# Minibinder edits at the surface of a ribonuclease P protein

Target, the ribonuclease P protein component from Bacteria candidate phyla: MSRSQGKFKINKKDIIRNKNEIKDLFLNGNRFIYSNLTIIYKPDGEPGVGFFASKKLKGAVKRNRVKRILREAYRMNKEVFMGFKVIFYAQSLLDAEEVLKAFQAFKKGVRNGK

Starting design, a helical minibinder of 66 residues: QSLEEELQILEAAFDFVAEDGEKESMKYVLSRLKSALNSVMGSSRDAKKFKKKVRKMIKELEKLLQ

Predicted starting complex, target first:
């Protein structure tokens, strides 16, 4: 609803733009799968994020909607992914609740599980 | 971990390069798909599903590269 400025913005420098980095993540990154969301990640000293939707999700409107939901969730929960470059890959339309559950599962399984 | 999870990762790479459109990246992923196809042995339900989907991605990339 209301959006805080500054604190919860996605910094433009945080978007992964290097095609070789994106390709390396998609092919060789660590994978955390929760339902129809794949979180692809690698430890990295610089933050980085990318948002992708599967072509199986037909229609540009649906793909843009799920990317927007992912961006909003990431913006509000950046600390979950601190220390990683991460790509979010959605294979279906996901609502905000499903995405937050995936983020909590990642935190529990990847950051807090040893 | 599982063939289903490996398939999801390959599908993500395919989606990326097919949308990006750069021919060298498509050729690279095509090579990886062919290698993955050849590395999966057996005739289990999961192996058959994996191979079927990987073959479809190969066909689509070959068409885009023509």
């Amino acid at each position: 609803m209301s959006r805080s400025q500054g604190k919860f913005k996605i910094n433009k420098k945080d978007i992964i733009r290097n095609k070789n980095e994106i390709k390396d993540l998609f092919l060789n990154g660590n994978r955390f799968i929760y339902s129809n969301l794949t979180i692809i990640y690698k430890p990295d000293g610089e933050p980085g994020v990318g948002f992708f939707a599967s072509k199986k999700l037909k229609g540009a409107v649906k793909r843009n909607r799920v990317k927007r939901i992912l961006r909003e969730a990431y913006r509000m929960n950046k600390e979950v992914f601190m220390g990683f470059k991460v790509i979010f890959y959605a294979q279906s339309l996901l609502d905000a609740e499903e995405v937050l559950k995936a983020f909590q599962a990642f935190k529990k399984g990847v950051r807090n599980g040893k | 971990q599982s063939l289903e999870e490996e398939l999801q990762i390959l599908e993500a790479a395919f989606d990326f390069v097919a949308e990006d459109g750069e021919k060298e990246s498509m050729k690279y992923v095509l090579s990886r798909l062919k290698s993955a196809l050849n590395s999966v042995m057996g005739s289990s339900r999961d192996a058959k599903k994996f191979k079927k989907k990987v073959r479809k991605m190969i066909k689509e990339l070959e068409k885009l590269l023509q």

## The site

The site spanned a target helix bearing K19, I22, K23, F26, L27 and N28, strands bearing R31, I33 and Y89, and loops bearing S35, N36, S54, K55, K56 and Q91. It offered hydrophobic patches among many positive charges.

In the starting design, the binder's first helix lay across this surface, with I9, A12 and F16 against the hydrophobic patches and E6, E11 and D20 forming salt bridges. The second helix touched the rim. Each variant was built on the best design so far and compared with it. All structures and effects on binding described here came from calculation, with nothing measured experimentally.

## The rim and the flanks of helix 1

Y28R left computed binding about where it was. On the binder's second helix, the tyrosine had rested against the target's K23 and L27, whereas arginine only grazed L27. Losing that packing cost little, which suggested that the ring was dispensable. The starting design was kept.

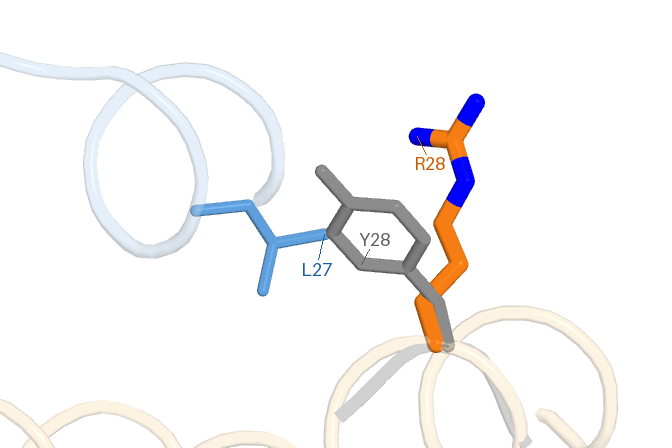
Y28R beside the target's L27, with the old binder laid onto the new pose, the old side chain gray, the new one orange and target residues blue. Only one of the repeated predictions is pictured each time, with dashes for its possible hydrogen bonds; a bond that most other predictions lack is treated as absent in the text.

With D15H/E19Q, computed binding went down. The binder's D15 had hydrogen-bonded to the target's S54, Y89 and K55 backbone, while E19, a turn further along helix 1, had brushed K55. The variant could not be placed reliably, so its contacts were unknown. Removing two negative charges beside a lysine-rich loop may have hurt, but the edits could not be judged separately.

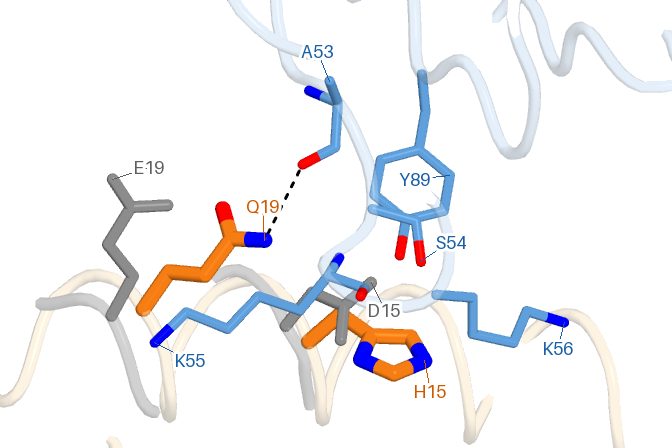
D15H/E19Q near the target's S54, K55, K56 and Y89.

E5K/I9N also lowered computed binding. Early in helix 1, E5 had lain against the target's I33, and I9 against R31 and I40. No trustworthy pose emerged. Lysine brought positive charge toward a basic surface and asparagine made a hydrophobic position polar, so either could have been responsible.

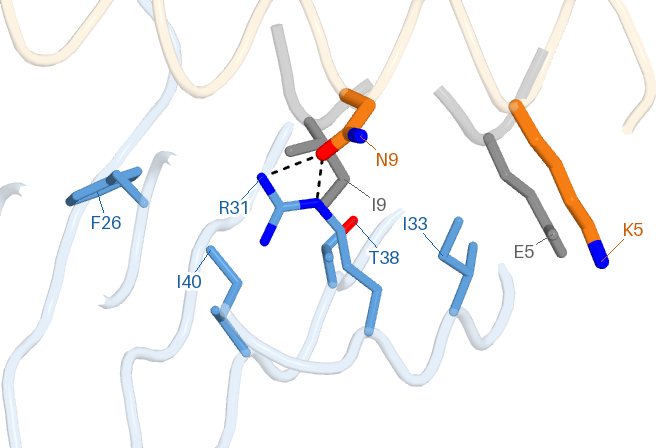
E5K/I9N with the target's F26, R31, I33 and I40.

Computed binding fell for D15N/D20S. Asparagine kept roughly the shape of D15 without its charge, and serine could not reproduce the salt bridge from D20 to the target's K19. The pose was uncertain, leaving weaker electrostatic attraction as a plausible but unconfirmed cause.

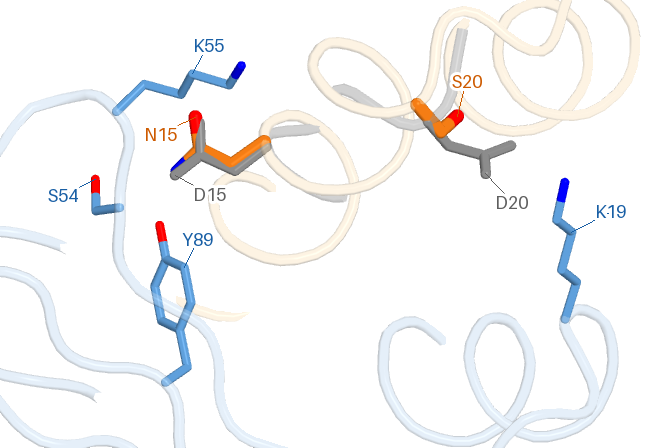
D15N/D20S laid onto the earlier design's pose, with the target's K19, S54, K55 and Y89.

E5L made no appreciable difference to computed binding. Leucine might seem a natural neighbor for the target's I33, which the glutamate had touched, but the model did not settle on a dependable arrangement. There was no evidence of better packing, and the edit was dropped.

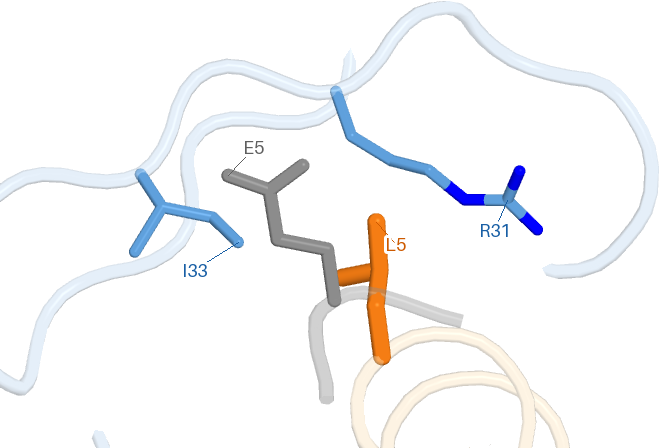
E5L near the target's R31 and I33.

For D15P/R32A, computed binding held roughly steady. Proline removed the side chain that had bonded to the target's S54 and Y89, and it usually disrupts helices. Alanine shortened a helix 2 residue that had lightly touched the target's L27 and N28. With no reliable pose, the tie went unexplained, and it cautioned against calling D15 indispensable.

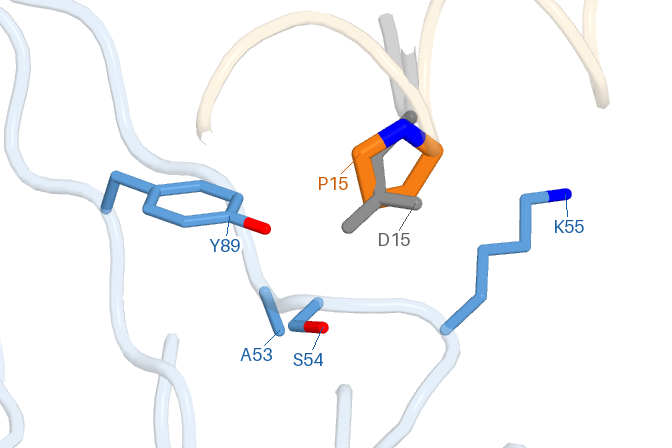
D15P laid onto the earlier design's pose, with the target's S54, K55 and Y89.

E5Y/D15L sent computed binding down. A bulky ring replaced the glutamate beside the target's I33, and leucine, whose side chain cannot hydrogen-bond, replaced the aspartate facing S54 and Y89. Both edits removed negative charge, but the placement was again too doubtful to show what mattered. The starting design remained the best design so far.

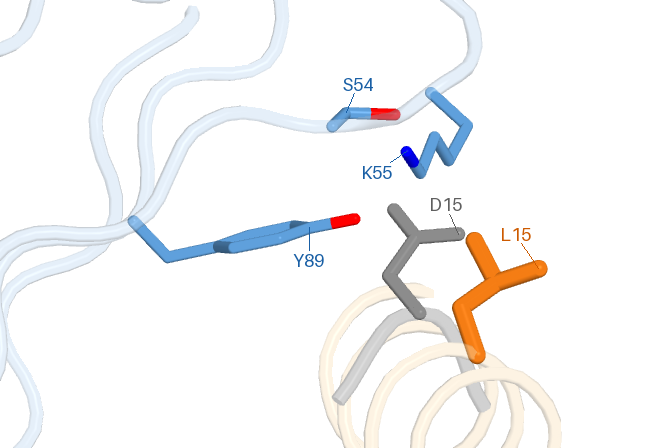
D15L with the target's S54, K55 and Y89.

## Helix 1 across the strands and the target helix

Computed binding was essentially unchanged by E5V/I9V. V5 still lay against the target's I33, and the shorter V9 kept its contact with R31 but no longer reached I40. The I40 contact therefore seemed to contribute little in this setting.

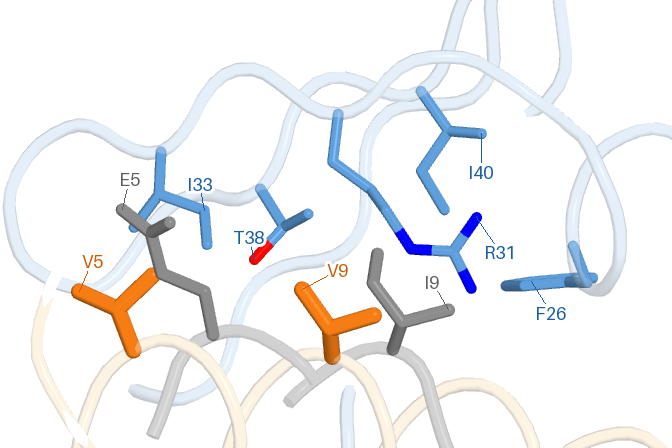
E5V/I9V among the target's F26, R31, I33 and I40.

I9F/E11D likewise left computed binding level. Phenylalanine met the target's R31 and I40 as isoleucine had, and aspartate preserved the salt bridge to K56 and the hydrogen bond to Q91. Elsewhere, the binder's S25 met the target's K23, and the binder's K53 was no longer close to K56. Both positions apparently tolerated a size change that conserved their chemistry, but neither edit was retained.

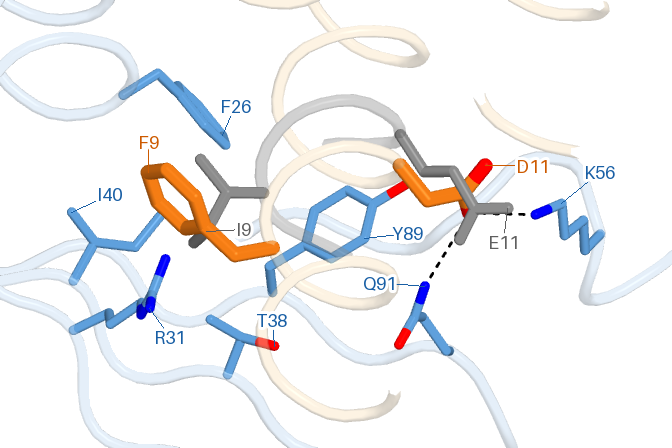
I9F/E11D with the target's R31, I40, K56 and Q91.

A13Q raised computed binding by a large margin. In the middle of helix 1, alanine had only just reached the target's F26 and L27, whereas glutamine hydrogen-bonded to their backbone. An amide on a longer side chain can donate to exposed carbonyls near the end of a helix, which may have helped seat the binder. This variant became the best design so far.

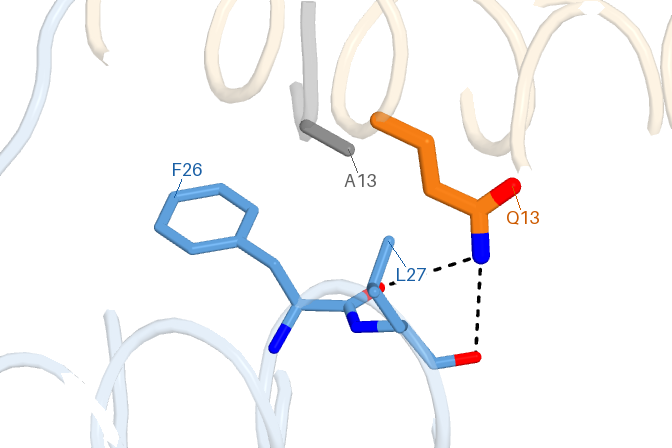
A13Q beside the target's F26 and L27.

On this new background, E5L drove computed binding sharply down. Leucine touched the target's I33 just as glutamate had, so the contacts did not explain the drop. Lost attraction to a basic target was possible, although the same edit had been neutral in the starting design, where its pose was doubtful. An edit's effect evidently could depend on its background.

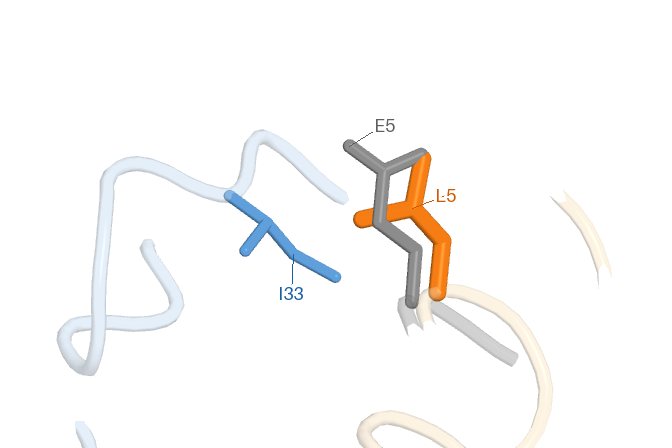
E5L against the target's I33.

With F16W, computed binding declined. The binder's F16 had nestled against the target's I22, K23 and F26. Tryptophan kept these neighbors and reached F52 too, while the binder's Q13 lost its bond to the L27 backbone. The larger ring may have fitted the patch less well despite touching more of it, and F16 was kept.

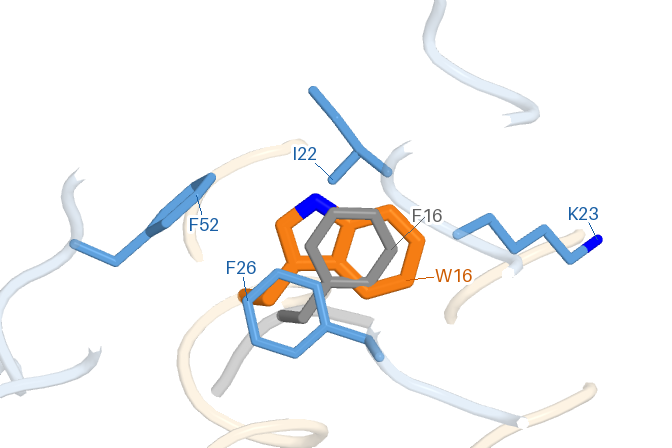
F16W among the target's I22, K23, F26 and F52.

## The edges of the interface

Y28R/E60K brought computed binding up. R28 only skimmed the target's L27 and N28, where tyrosine had leaned on L27, and position 60 on helix 3 had no lasting target contact before or after. The binder's R32 gained a hydrogen bond to N28, while Q13 lost its bonds to the F26 and L27 backbone, so those particular bonds seemed not to be essential.

A small rearrangement at the rim may have helped. However, Y28R had been neutral in the starting design and E60K was never tried alone, so neither could take the credit. Both were carried forward in the new best design so far.

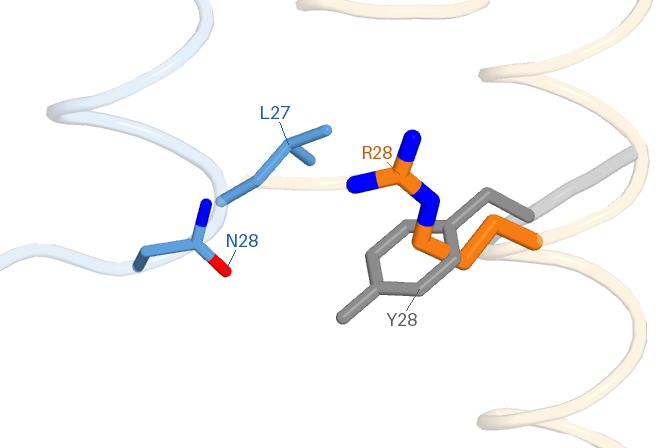
Y28R beside the target's L27 and N28.

D20R pushed computed binding down. At the far end of helix 1, aspartate had formed a salt bridge with the target's K19, and arginine made only glancing contact with K19 and I22. Trading an attractive charge pair for a repulsive one was the likely cause, consistent with the decline for D15N/D20S. D20 stayed.

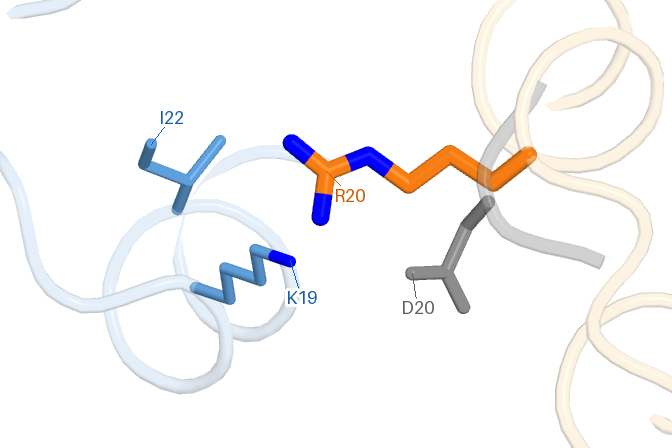
D20R near the target's K19 and I22.

Computed binding rose with E4R/Q8M. Near the start of helix 1, E4 had made no persistent contact, but arginine reached the target's N36 and the backbone of S35 with hydrogen bonds. Q8 had touched I33 and bonded to the S35 backbone and Q91. Methionine gave up those bonds and settled against I33, N36 and Q91.

The pair seemed to divide the work, with a long donor serving the polar loop and a flexible nonpolar chain covering the surface beside it. Their separate contributions were unknown, and together they became part of the best design so far.

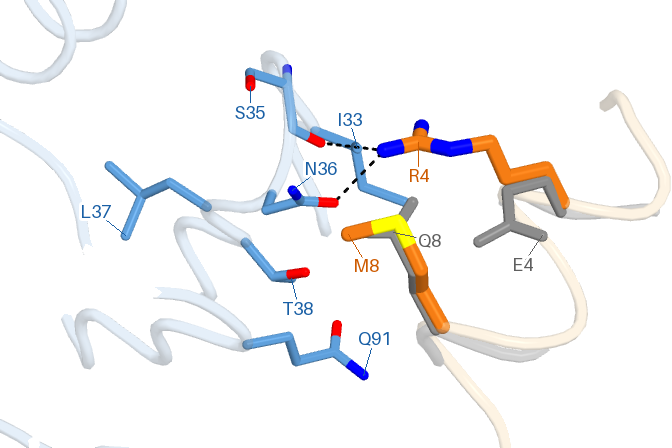
E4R/Q8M with the target's I33, S35, N36 and Q91.

## The hydrophobic patches and the lysine loop

E5Q/F16W reduced computed binding. Q5 still touched the target's I33 and W16 still touched I22, K23 and F26, but the binder's D15 no longer rested against Y89. Since F16W had already been unfavorable alone, the decline could not be pinned on the lost charge at position 5.

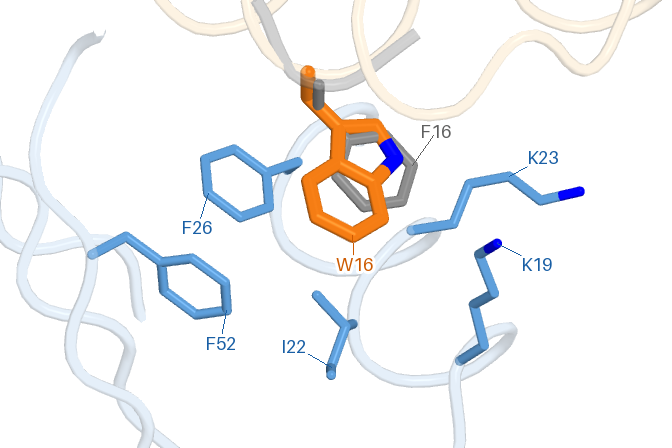
F16W with the target's I22, K23, F26 and F52.

F16W by itself took computed binding down on this background too. The ring had the same target neighbors as phenylalanine, and the binder's Q13 even regained a bond to the L27 backbone. Tryptophan had thus been unfavorable whether that bond was lost or gained. The contacts offered no common explanation, though a poorer fit for the larger ring remained plausible.

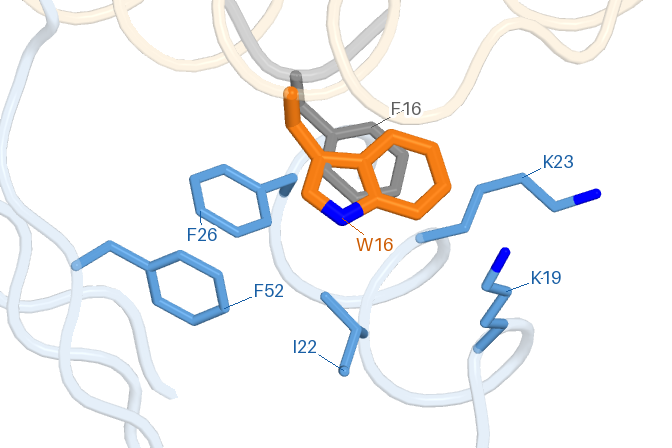
F16W on its own among the target's I22, K23, F26 and F52.

After K53E, computed binding stayed about the same. On helix 3, the binder's K53 had sat near the like-charged K56 of the target. Glutamate turned this into a salt bridge, and the binder's D15 gained a bond to the K55 backbone. Exposed salt bridges often yield little because water competes for both partners, which may explain the tie. The edit was not adopted.

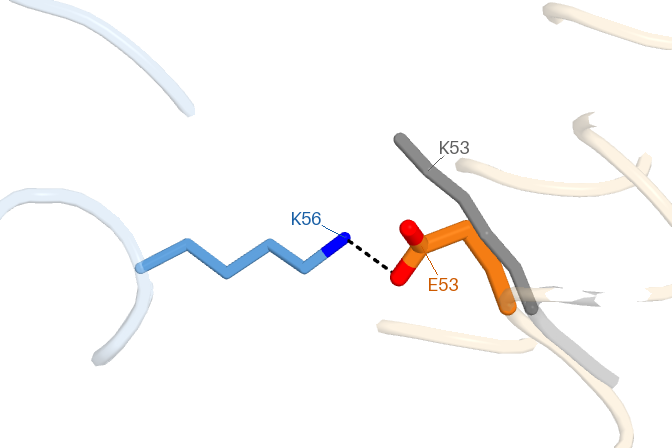
K53E beside the target's K56.

## What this target wants

The best design overall carried E4R/Q8M/A13Q/Y28R/E60K. Its computed binding was far above that of the starting design, and its interface was predicted with confidence.

Final sequence: QSLREELMILEAQFDFVAEDGEKESMKRVLSRLKSALNSVMGSSRDAKKFKKKVRKMIKKLEKLLQ

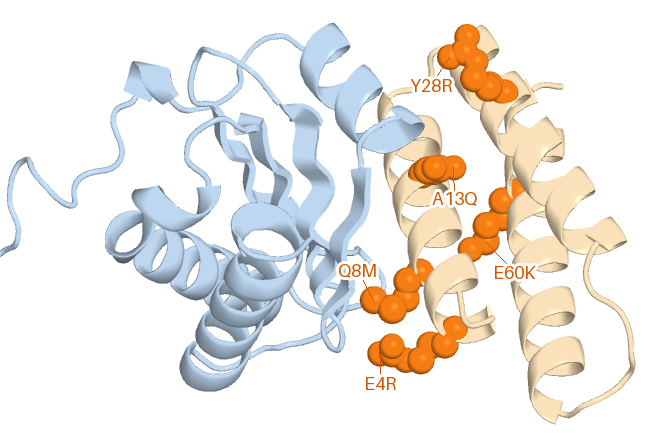
The whole final complex, with the target pale blue, the binder pale orange and the side chains that differ from the start as orange spheres.

The predictions favored an interface carried by helix 1, with a hydrophobic center. The binder's F16 covered the target's I22, K23 and F26, A12 sat against F26 and Y89, and I9 met R31 and I33. Position 9 accepted valine or phenylalanine in paired edits. Glutamine at 13, beside the target's L27, gave the clearest single gain, even though its backbone bonds came and went.

Around that center, the predictions favored acidic residues facing the target's lysines, with E11 at K56, E19 at K55 and E22 at K23. Aspartate was preferred to arginine at 20, although its bridge to K19 was not evident in the final model. D15 suited the hydroxyls of S54 and Y89, but was never edited alone. At the edges, the favored combinations were R4 with M8 by the S35 and N36 loop, and R28 with K60, alongside which R32 bonded to the target's N28.

The predictions argued against tryptophan at 16, positive charge at 20 and, once Q13 was present, leucine in place of E5. They also gave no reason to prefer a design merely for an extra contact, since a new salt bridge or a wider-reaching ring could leave computed binding level or lower.